# Variants of a minibinder against RsfS

The target is the ribosomal silencing factor RsfS from Bacteroidota.

Target sequence: MITHDLRVMADAMLDKKAQNVIDIDLRPLGTAITDHFMICNADSTTNVNAIADNVIKMMREEGRKPIRTQGMENNFWIILDYGDIVAHIFLTEYREFYRLEDLWADAPHKEYKPRRVPKTKKTVTDAE

Starting binder sequence: SPPEGHRRRLEEIMAAAKSDEEFVRRGEEALERVLRASDPRFGGPFRFMLEALIRHGLKLFQQQ

A model of the two together, with the target as the first chain:
């Protein structure tokens, strides 16, 4: 189910501290080449690479491999193409320059935040 | 801005092209001009994005 795969991809991005993780749902446009763009950014090329590696790892655990990848030679802008979902992982300054999401501003957007489980005090079962 | 420029080019091609083949040819010519003027370090991802825009535009053109 595509909703599950989107969550897996978003979690993989967030686990490596990706910023501004969004899903652009292209399906209502009726003319798009893919169903979803998932977009995020990070402030260093090292972190961009780590995000991409973790997306590949976690999606592989779901039985999915990219059809193609682009941009891993310099980690300025990485594309991971899964066919129905295309991930875009940017160094922050280049996301701000290209503003890819503005090309599809009319499509529905969803932002993913780190999942917050309310921190509760660990209930200690006293053995004393 | 780069997004506005790409949209404007696409709209111009949609207005001028007389066939699907002409649309694709004009799109590819515009893509190559943009790539020559752009930072080569982004070659793969930028080409991917521009090709995605051309295919999207072709589908819109076919719906006219």
């Amino acid at each position: 189910m595509i909703t599950h795969d989107l969550r897996v991809m978003a979690d993989a991005m967030l686990d490596k501290k990706a910023q501004n993780v969004i899903d652009i749902d292209l399906r209502p446009l009726g003319t798009a080449i893919t169903d979803h763009f998932m977009i995020c950014n990070a402030d260093s090329t090292t972190n961009v690479n780590a995000i991409a590696d973790n997306v590949i790892k976690m999606m592989r655990e779901e039985g999915r491999k990219p059809i193609r990848t682009q941009g891993m030679e310099n980690n300025f802008w990485i594309i991971l193409d899964y066919g129905d979902i295309v991930a875009h992982i940017f160094l922050t300054e280049y996301r701000e320059f290209y503003r890819l999401e503005d090309l599809w501003a009319d499509a529905p957007h969803k932002e993913y935040k780190p999942r917050r489980v309310p921190k509760t005090k660990k209930t200690v079962t006293d053995a004393e | 801005s780069p997004p506005e420029g790409h949209r404007r080019r696409l709209e111009e091609i949609m207005a001028a092209a007389k066939s699907d083949e002409e649309f694709v040819r004009r799109g590819e010519e515009a893509l190559e001009r943009v790539l020559r003027a752009s930072d080569p370090r982004f070659g793969g991802p930028f080409r991917f994005m521009l090709e995605a825009l051309i295919r999207h535009g072709l589908k819109l053109f076919q719906q006219q």

All structures and binding effects described here are computational predictions, not measurements.

## Design 1: R to I at position 41

The starting binder is the first reference. Its loop residue R41 rests against target F76 and forms a backbone hydrogen bond with target N74. Following mutation to isoleucine, predicted affinity for the target decreases.

No reliable pose emerges, so the new contacts are unknown. A branch close to the backbone may suit this loop less well than the long, flexible arginine, which is retained.

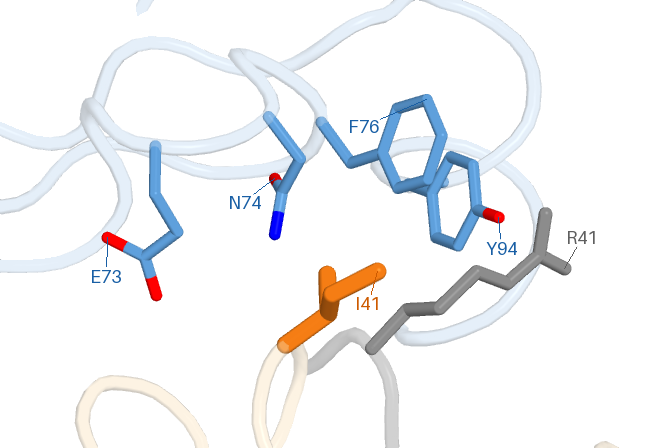
R to I at position 41, with the old side chain in gray, the new one in orange and target E73, N74, F76 and Y94 in blue. Only one of the repeated predictions is pictured each time, with dashes for its possible hydrogen bonds; the text follows the consensus of the predictions, so the two can differ.

## Design 2: R to V at position 41

The same binder arginine, in contact with target N74 and F76, becomes valine. Under this mutation, predicted affinity goes down.

The pose is again uncertain. Like isoleucine, valine is β-branched and uncharged, suggesting that the reach or polarity of arginine matters here. The reference is unchanged.

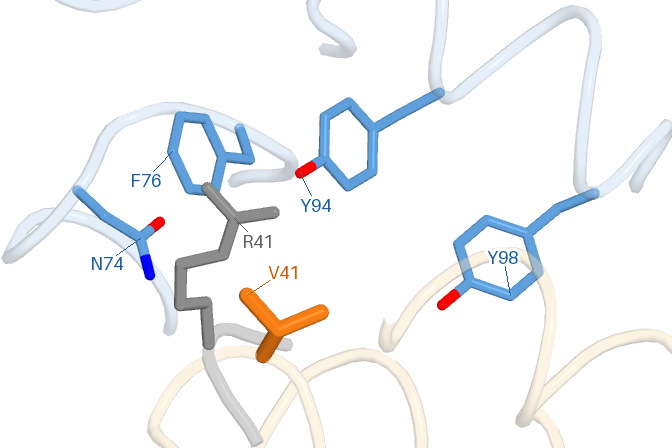
R to V at position 41, near target N74, F76, Y94 and Y98.

## Design 3: P to I at position 2 and L to S at position 60

Isoleucine replaces binder P2, which grazes target F97, and serine replaces binder L60, which lies against target T31. The pair appears to impair predicted binding and is not kept.

The variant cannot be placed with confidence, and the effects of the two mutations cannot be separated.

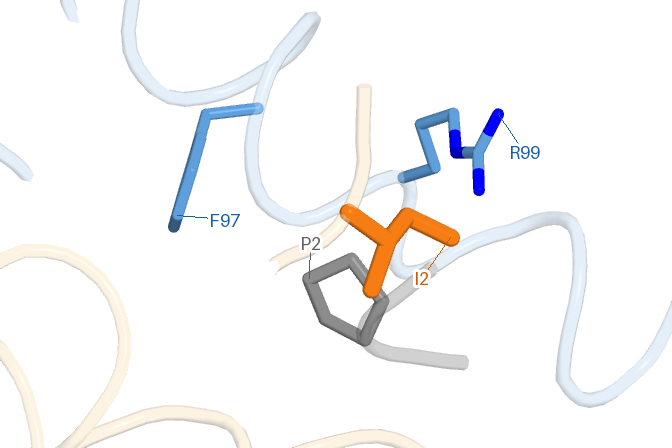
P to I at position 2, overlaid on the reference pose beside target F97 and R99.

## Design 4: F to V at position 42

Binder loop residue F42, which sits among target F76, W77, Y94 and Y98, becomes valine. The mutation is evaluated for its effect on binding, and the prediction is strongly favorable.

V42 touches the same aromatic residues. Elsewhere, binder D39 gains a hydrogen bond to target Y94, and binder M49 reaches target L103. The smaller side chain probably lets the loop settle closer while keeping its nonpolar contacts. This design becomes the reference.

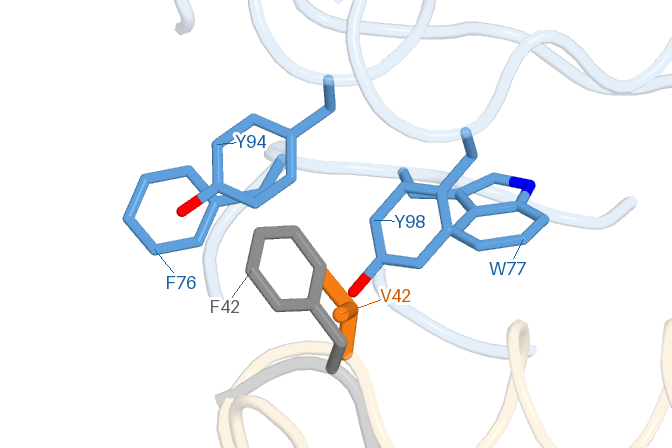
F to V at position 42, among target F76, W77, Y94 and Y98.

## Design 5: A to F at position 52

A52, in the binder's third helix, contacts target I33. Following mutation to phenylalanine, predicted affinity decreases sharply relative to the reference.

There is no dependable pose. A plausible explanation is that the helix lies too close to the target here to admit a ring. Alanine stays.

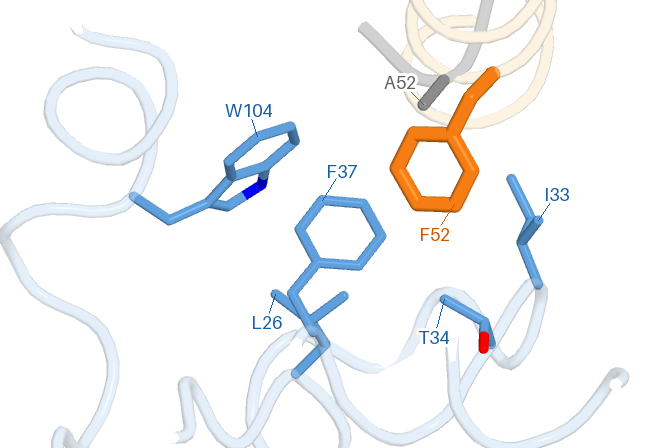
A to F at position 52, near target L26, I33, T34, F37 and W104.

## Design 6: A to L at position 52

Leucine replaces the same binder alanine opposite target I33. Under this mutation, computed affinity goes down steeply.

L52 contacts target I33 and F37, and its neighbors shift: among other changes, binder M49 trades target L103 for F37, and binder F48 trades target H88 for D81. As with phenylalanine, the added bulk probably disturbs the seating of the helix, outweighing any new contact. The mutation is dropped.

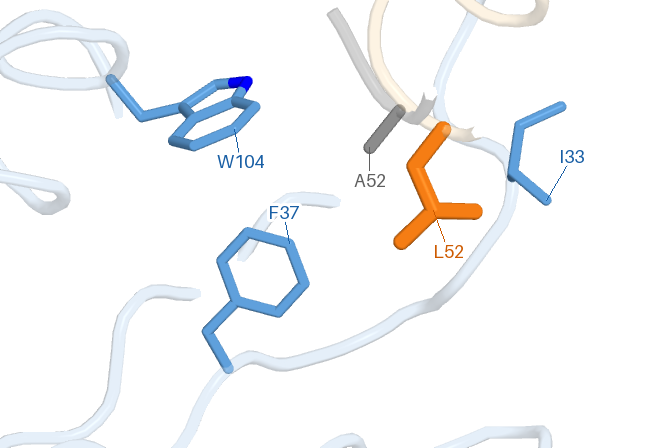
A to L at position 52, near target I33, F37 and W104.

## Design 7: R to E at position 55 and K to I at position 59

Binder R55, which lies against target I33, becomes glutamate, and binder K59, which brushes target G30, becomes isoleucine. Together they appear to impair modelled binding severely.

No trustworthy pose is available to explain this. The pair removes two positive charges and adds a negative one, which may be unfavorable, but neither mutation is tested alone. The reference stands.

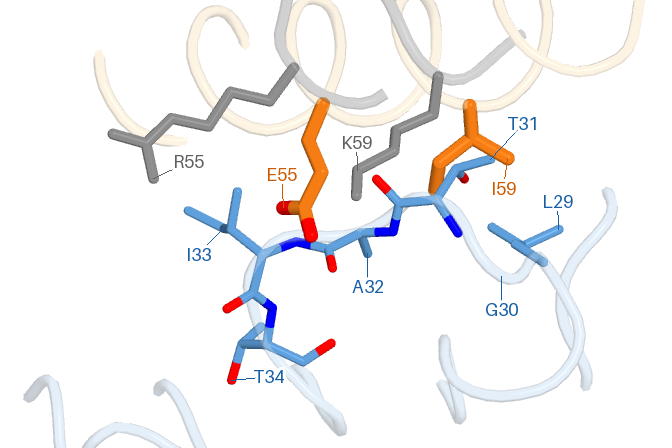
R to E at position 55 and K to I at position 59, overlaid on the reference pose beside target L29 through T34.

## Design 8: R to F at position 41 and F to L at position 46

In the reference, binder R41 contacts target N74 and F76 and also hydrogen-bonds to target Y94, while binder F46 meets target W77 and Y98. With phenylalanine at 41 and leucine at 46, the predicted effect on binding is unfavorable.

L46 keeps the same partners. F41 retains N74 and F76 but lacks the bond to Y94, and binder V42 loses contact with target F76. These losses may account for the decline, although this design alone cannot assign it to either mutation. Neither is kept.

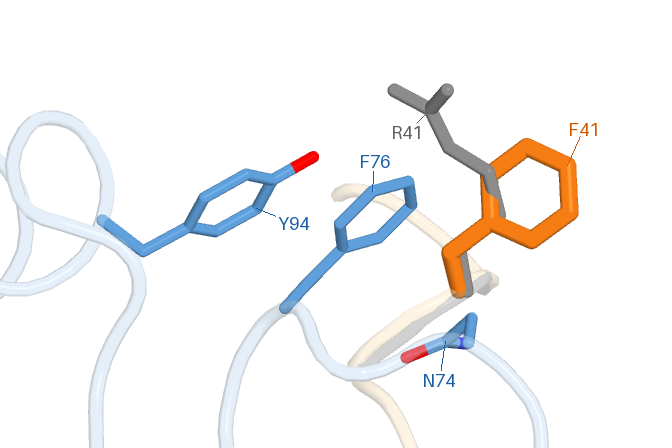
R to F at position 41, near target N74, F76 and Y94.

## Design 9: D to K at position 39 and L to E at position 60

Lysine replaces binder D39, a hydrogen-bond partner of target Y94, and glutamate replaces binder L60, which has no persistent target contact in this reference. Following these mutations, predicted affinity decreases greatly.

The bound arrangement is unresolved. A charged lysine cannot accept a hydrogen bond from tyrosine as aspartate can, which is one possible cause. The pair is discarded.

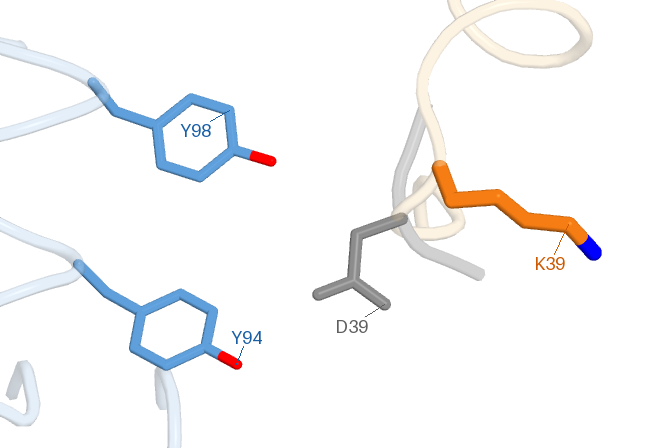
D to K at position 39, overlaid on the reference pose beside target Y94 and Y98.

## Design 10: R to K at position 7 and H to V at position 56

Binder R7, in marginal contact with target D102, becomes lysine. Binder H56, which touches target L29, T31 and W104 and hydrogen-bonds to T31, becomes valine. Under these mutations, expected affinity goes down.

K7 remains peripheral. V56 still touches T31 and W104 but loses L29 and the hydrogen bond, a plausible source of the decline, though the mutation is not isolated. The reference is unchanged.

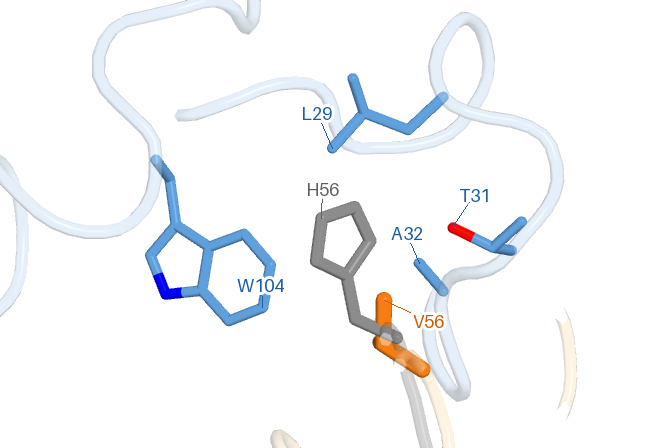
H to V at position 56, near target L29, T31, A32 and W104.

## Design 11: F to L at position 46 and L to E at position 60

Leucine replaces binder F46, which contacts target W77 and Y98, and glutamate replaces binder L60, which has no stable partner. The pair appears to have essentially no effect on predicted binding and is not carried forward.

L46 preserves the aromatic contacts, and E60 stays clear of the target. Unless their effects cancel, both mutations are tolerated. This points to position 41 as the likelier cause of the loss in design 8, and to position 39 in design 9.

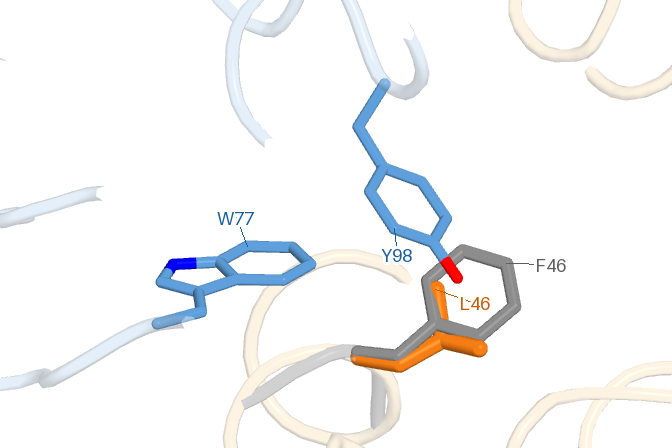
F to L at position 46, against target W77 and Y98.

## Design 12: P to L at position 45 and L to M at position 60

Binder P45, set against target Q70, W77 and I79, becomes leucine, while the largely unengaged binder L60 becomes methionine. The computed effect on binding is strongly unfavorable.

No reliable pose results. Since position 60 seems tolerant, suspicion falls on the loss of proline, whose compact ring may both fit the surface and shape the beginning of the third helix. Neither mutation is retained.

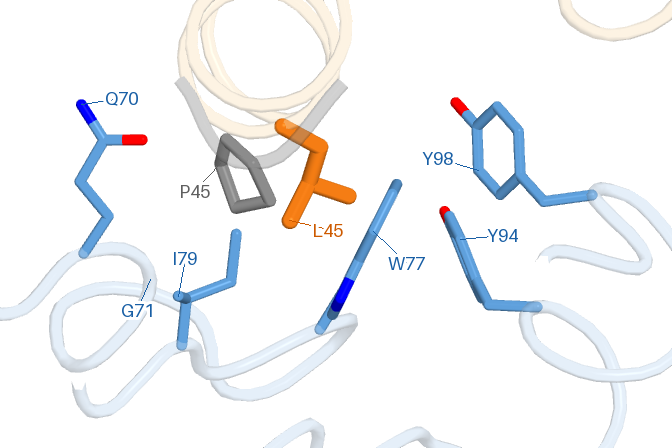
P to L at position 45, near target Q70, G71, W77 and I79.

## Design 13: P to Y at position 45

Binder P45, with its contacts to target Q70, W77 and I79, is now mutated alone. Following the change to tyrosine, predicted affinity decreases sharply.

Placement is again uncertain. Both an aliphatic and an aromatic replacement fare poorly, consistent with a need for the small size or rigidity of proline, which stays.

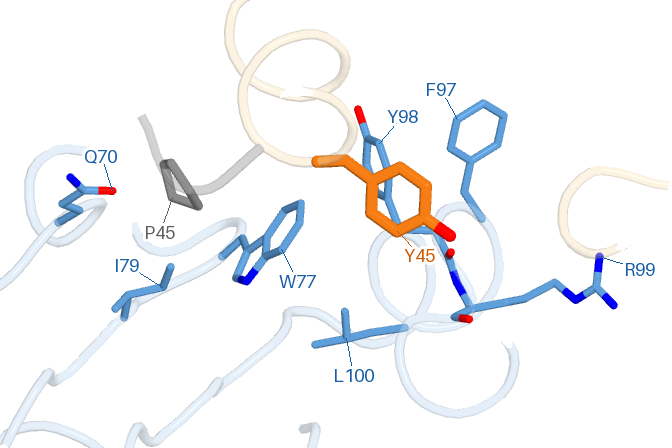
P to Y at position 45, overlaid on the reference pose with target residues including Q70, W77, I79 and Y98.

## Design 14: V to M at position 42

Methionine replaces binder V42 amid target F76, W77, Y94 and Y98. Under this mutation, modelled affinity goes down by a wide margin.

The new contacts cannot be assigned. Methionine and phenylalanine are both hydrophobic and both far less favorable than valine, so a short, branched shape probably matters more here than additional nonpolar surface. Valine is retained.

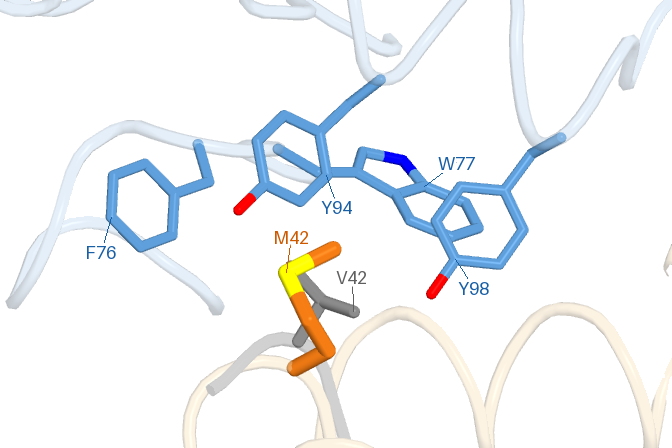
V to M at position 42, among target F76, W77, Y94 and Y98.

## Design 15: P to L at position 3 and R to K at position 7

In the binder's first helix, P3 contacts target R99, D102 and L103, and R7 skims target D102. Mutating them to leucine and lysine, respectively, appears to improve predicted binding.

L3 lies against target Y98, L100 and L103, while K7 only brushes L103. Binder S1 now touches target Y98 and R99 and hydrogen-bonds to the Y98 backbone. Binder H6 and M49 lose target L103, and binder F48 loses target H88. Leucine may anchor the N terminus on a more hydrophobic patch, but the gain belongs to the pair. This design becomes the reference.

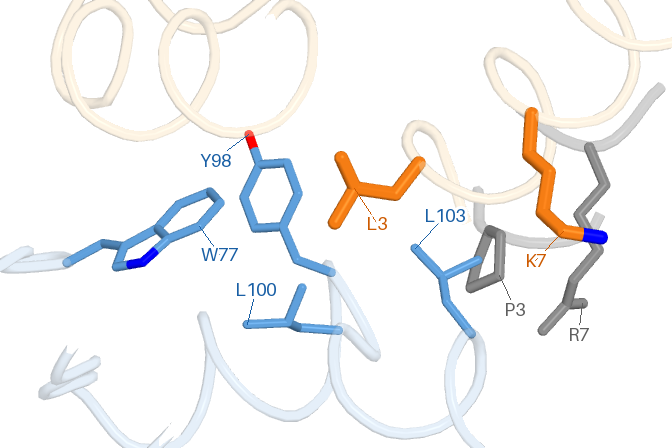
P to L at position 3 and R to K at position 7, with the previous binder overlaid on the new pose beside target W77, Y98, L100 and L103.

## Design 16: P to I at position 2

Binder P2, now resting on target F97 and Y98, becomes isoleucine. The mutation is evaluated for its effect on binding, and the prediction is unfavorable.

I2 keeps only F97, and binder S1 loses both its hydrogen bond and its packing with target Y98. Proline probably holds the terminus in a suitable orientation, and it is kept.

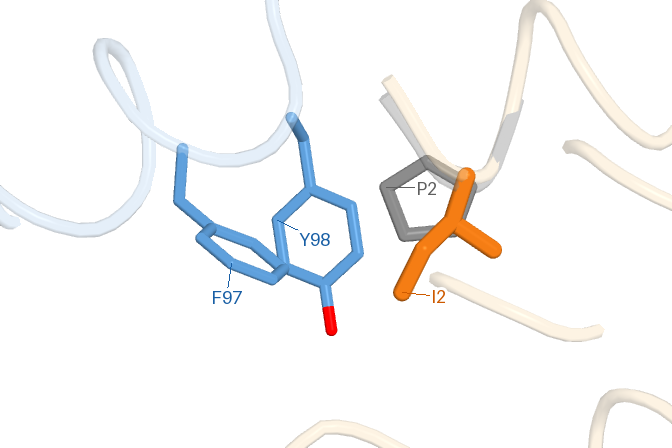
P to I at position 2, beside target F97 and Y98.

## Design 17: L to Y at position 53 and K to L at position 59

Tyrosine replaces binder L53, which contacts target L103 and W104. Leucine replaces binder K59, which in this reference touches target G30 and T31 and hydrogen-bonds to the G30 backbone. Following these mutations, predicted affinity decreases.

Y53 keeps the same partners, whereas L59 touches target A32 instead and makes no hydrogen bond. The lost bond, the larger and more polar residue at 53, or both may be responsible. The reference stands.

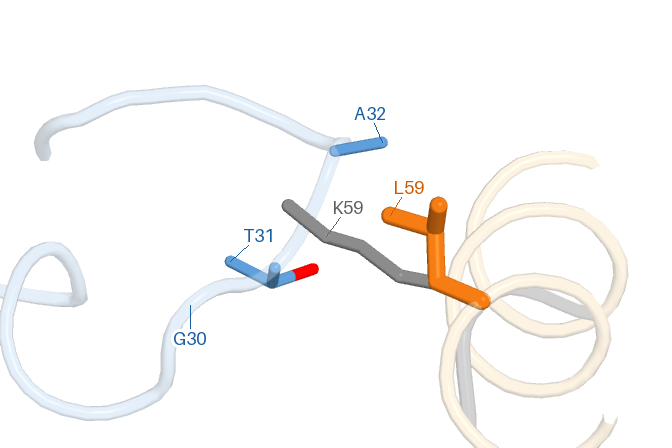
K to L at position 59, near target G30, T31 and A32.

## Design 18: E to M at position 4

Binder E4, which touches target L103, becomes methionine. Under this mutation, predicted affinity holds roughly steady.

M4 also touches L103, and binder K7 now settles against that target residue, without evident benefit. Either side chain can presumably supply this contact through its aliphatic portion. The mutation is not adopted.

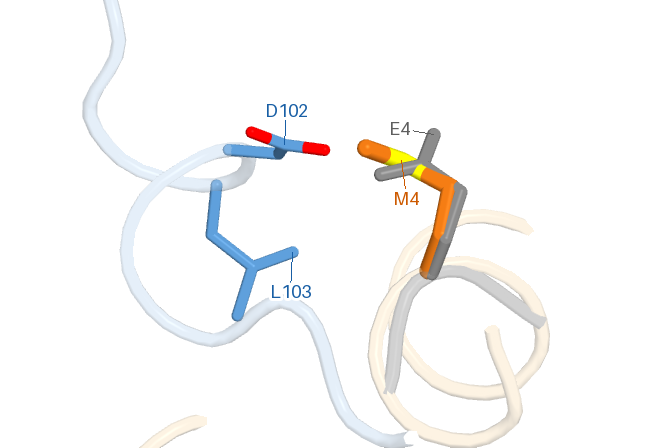
E to M at position 4, near target D102 and L103.

## Final design and target preferences

The best design overall is design 15, which carries P to L at position 3, R to K at position 7 and F to V at position 42. It is predicted to bind far better than the starting binder, and its interface is modelled with confidence.

Final binder sequence: SPLEGHKRRLEEIMAAAKSDEEFVRRGEEALERVLRASDPRVGGPFRFMLEALIRHGLKLFQQQ

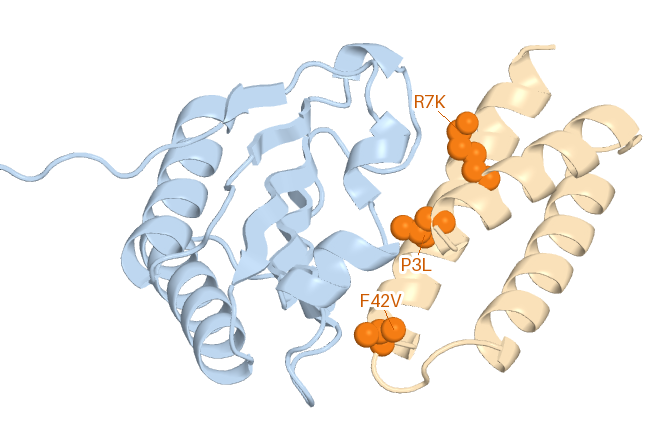
The final complex, with the target in pale blue, the binder in pale orange and the side chains that differ from the start as orange spheres.

The predictions favor a binder that covers the target's hydrophobic surface around W77, Y98, L100, L103 and W104 with closely fitting side chains. Binder V42, P45 and A52 are best kept compact, since every larger residue examined at these positions accompanies much weaker predicted binding. Larger nonpolar residues carry the interface at binder positions 46, 48, 49 and 53. Position 46 appears to accept phenylalanine or leucine, while F48 and M49 are not varied. At the binder's N terminus, the predictions favor P2 against target F97 and Y98, and L3, introduced together with K7, against target Y98, L100 and L103.

Around this core, they favor polar binder residues: D39 bonding to target Y94, R41 beside target N74 and F76, H56 bonding to target T31, and K59 bonding to the target G30 backbone. Apart from R41, that evidence comes from paired mutations. Binder positions 4 and 60 seem permissive. The changes to avoid are added bulk at 42, 45 or 52, loss of proline at 2 or 45, removal of the polar contacts, and the combined loss of R55 and K59.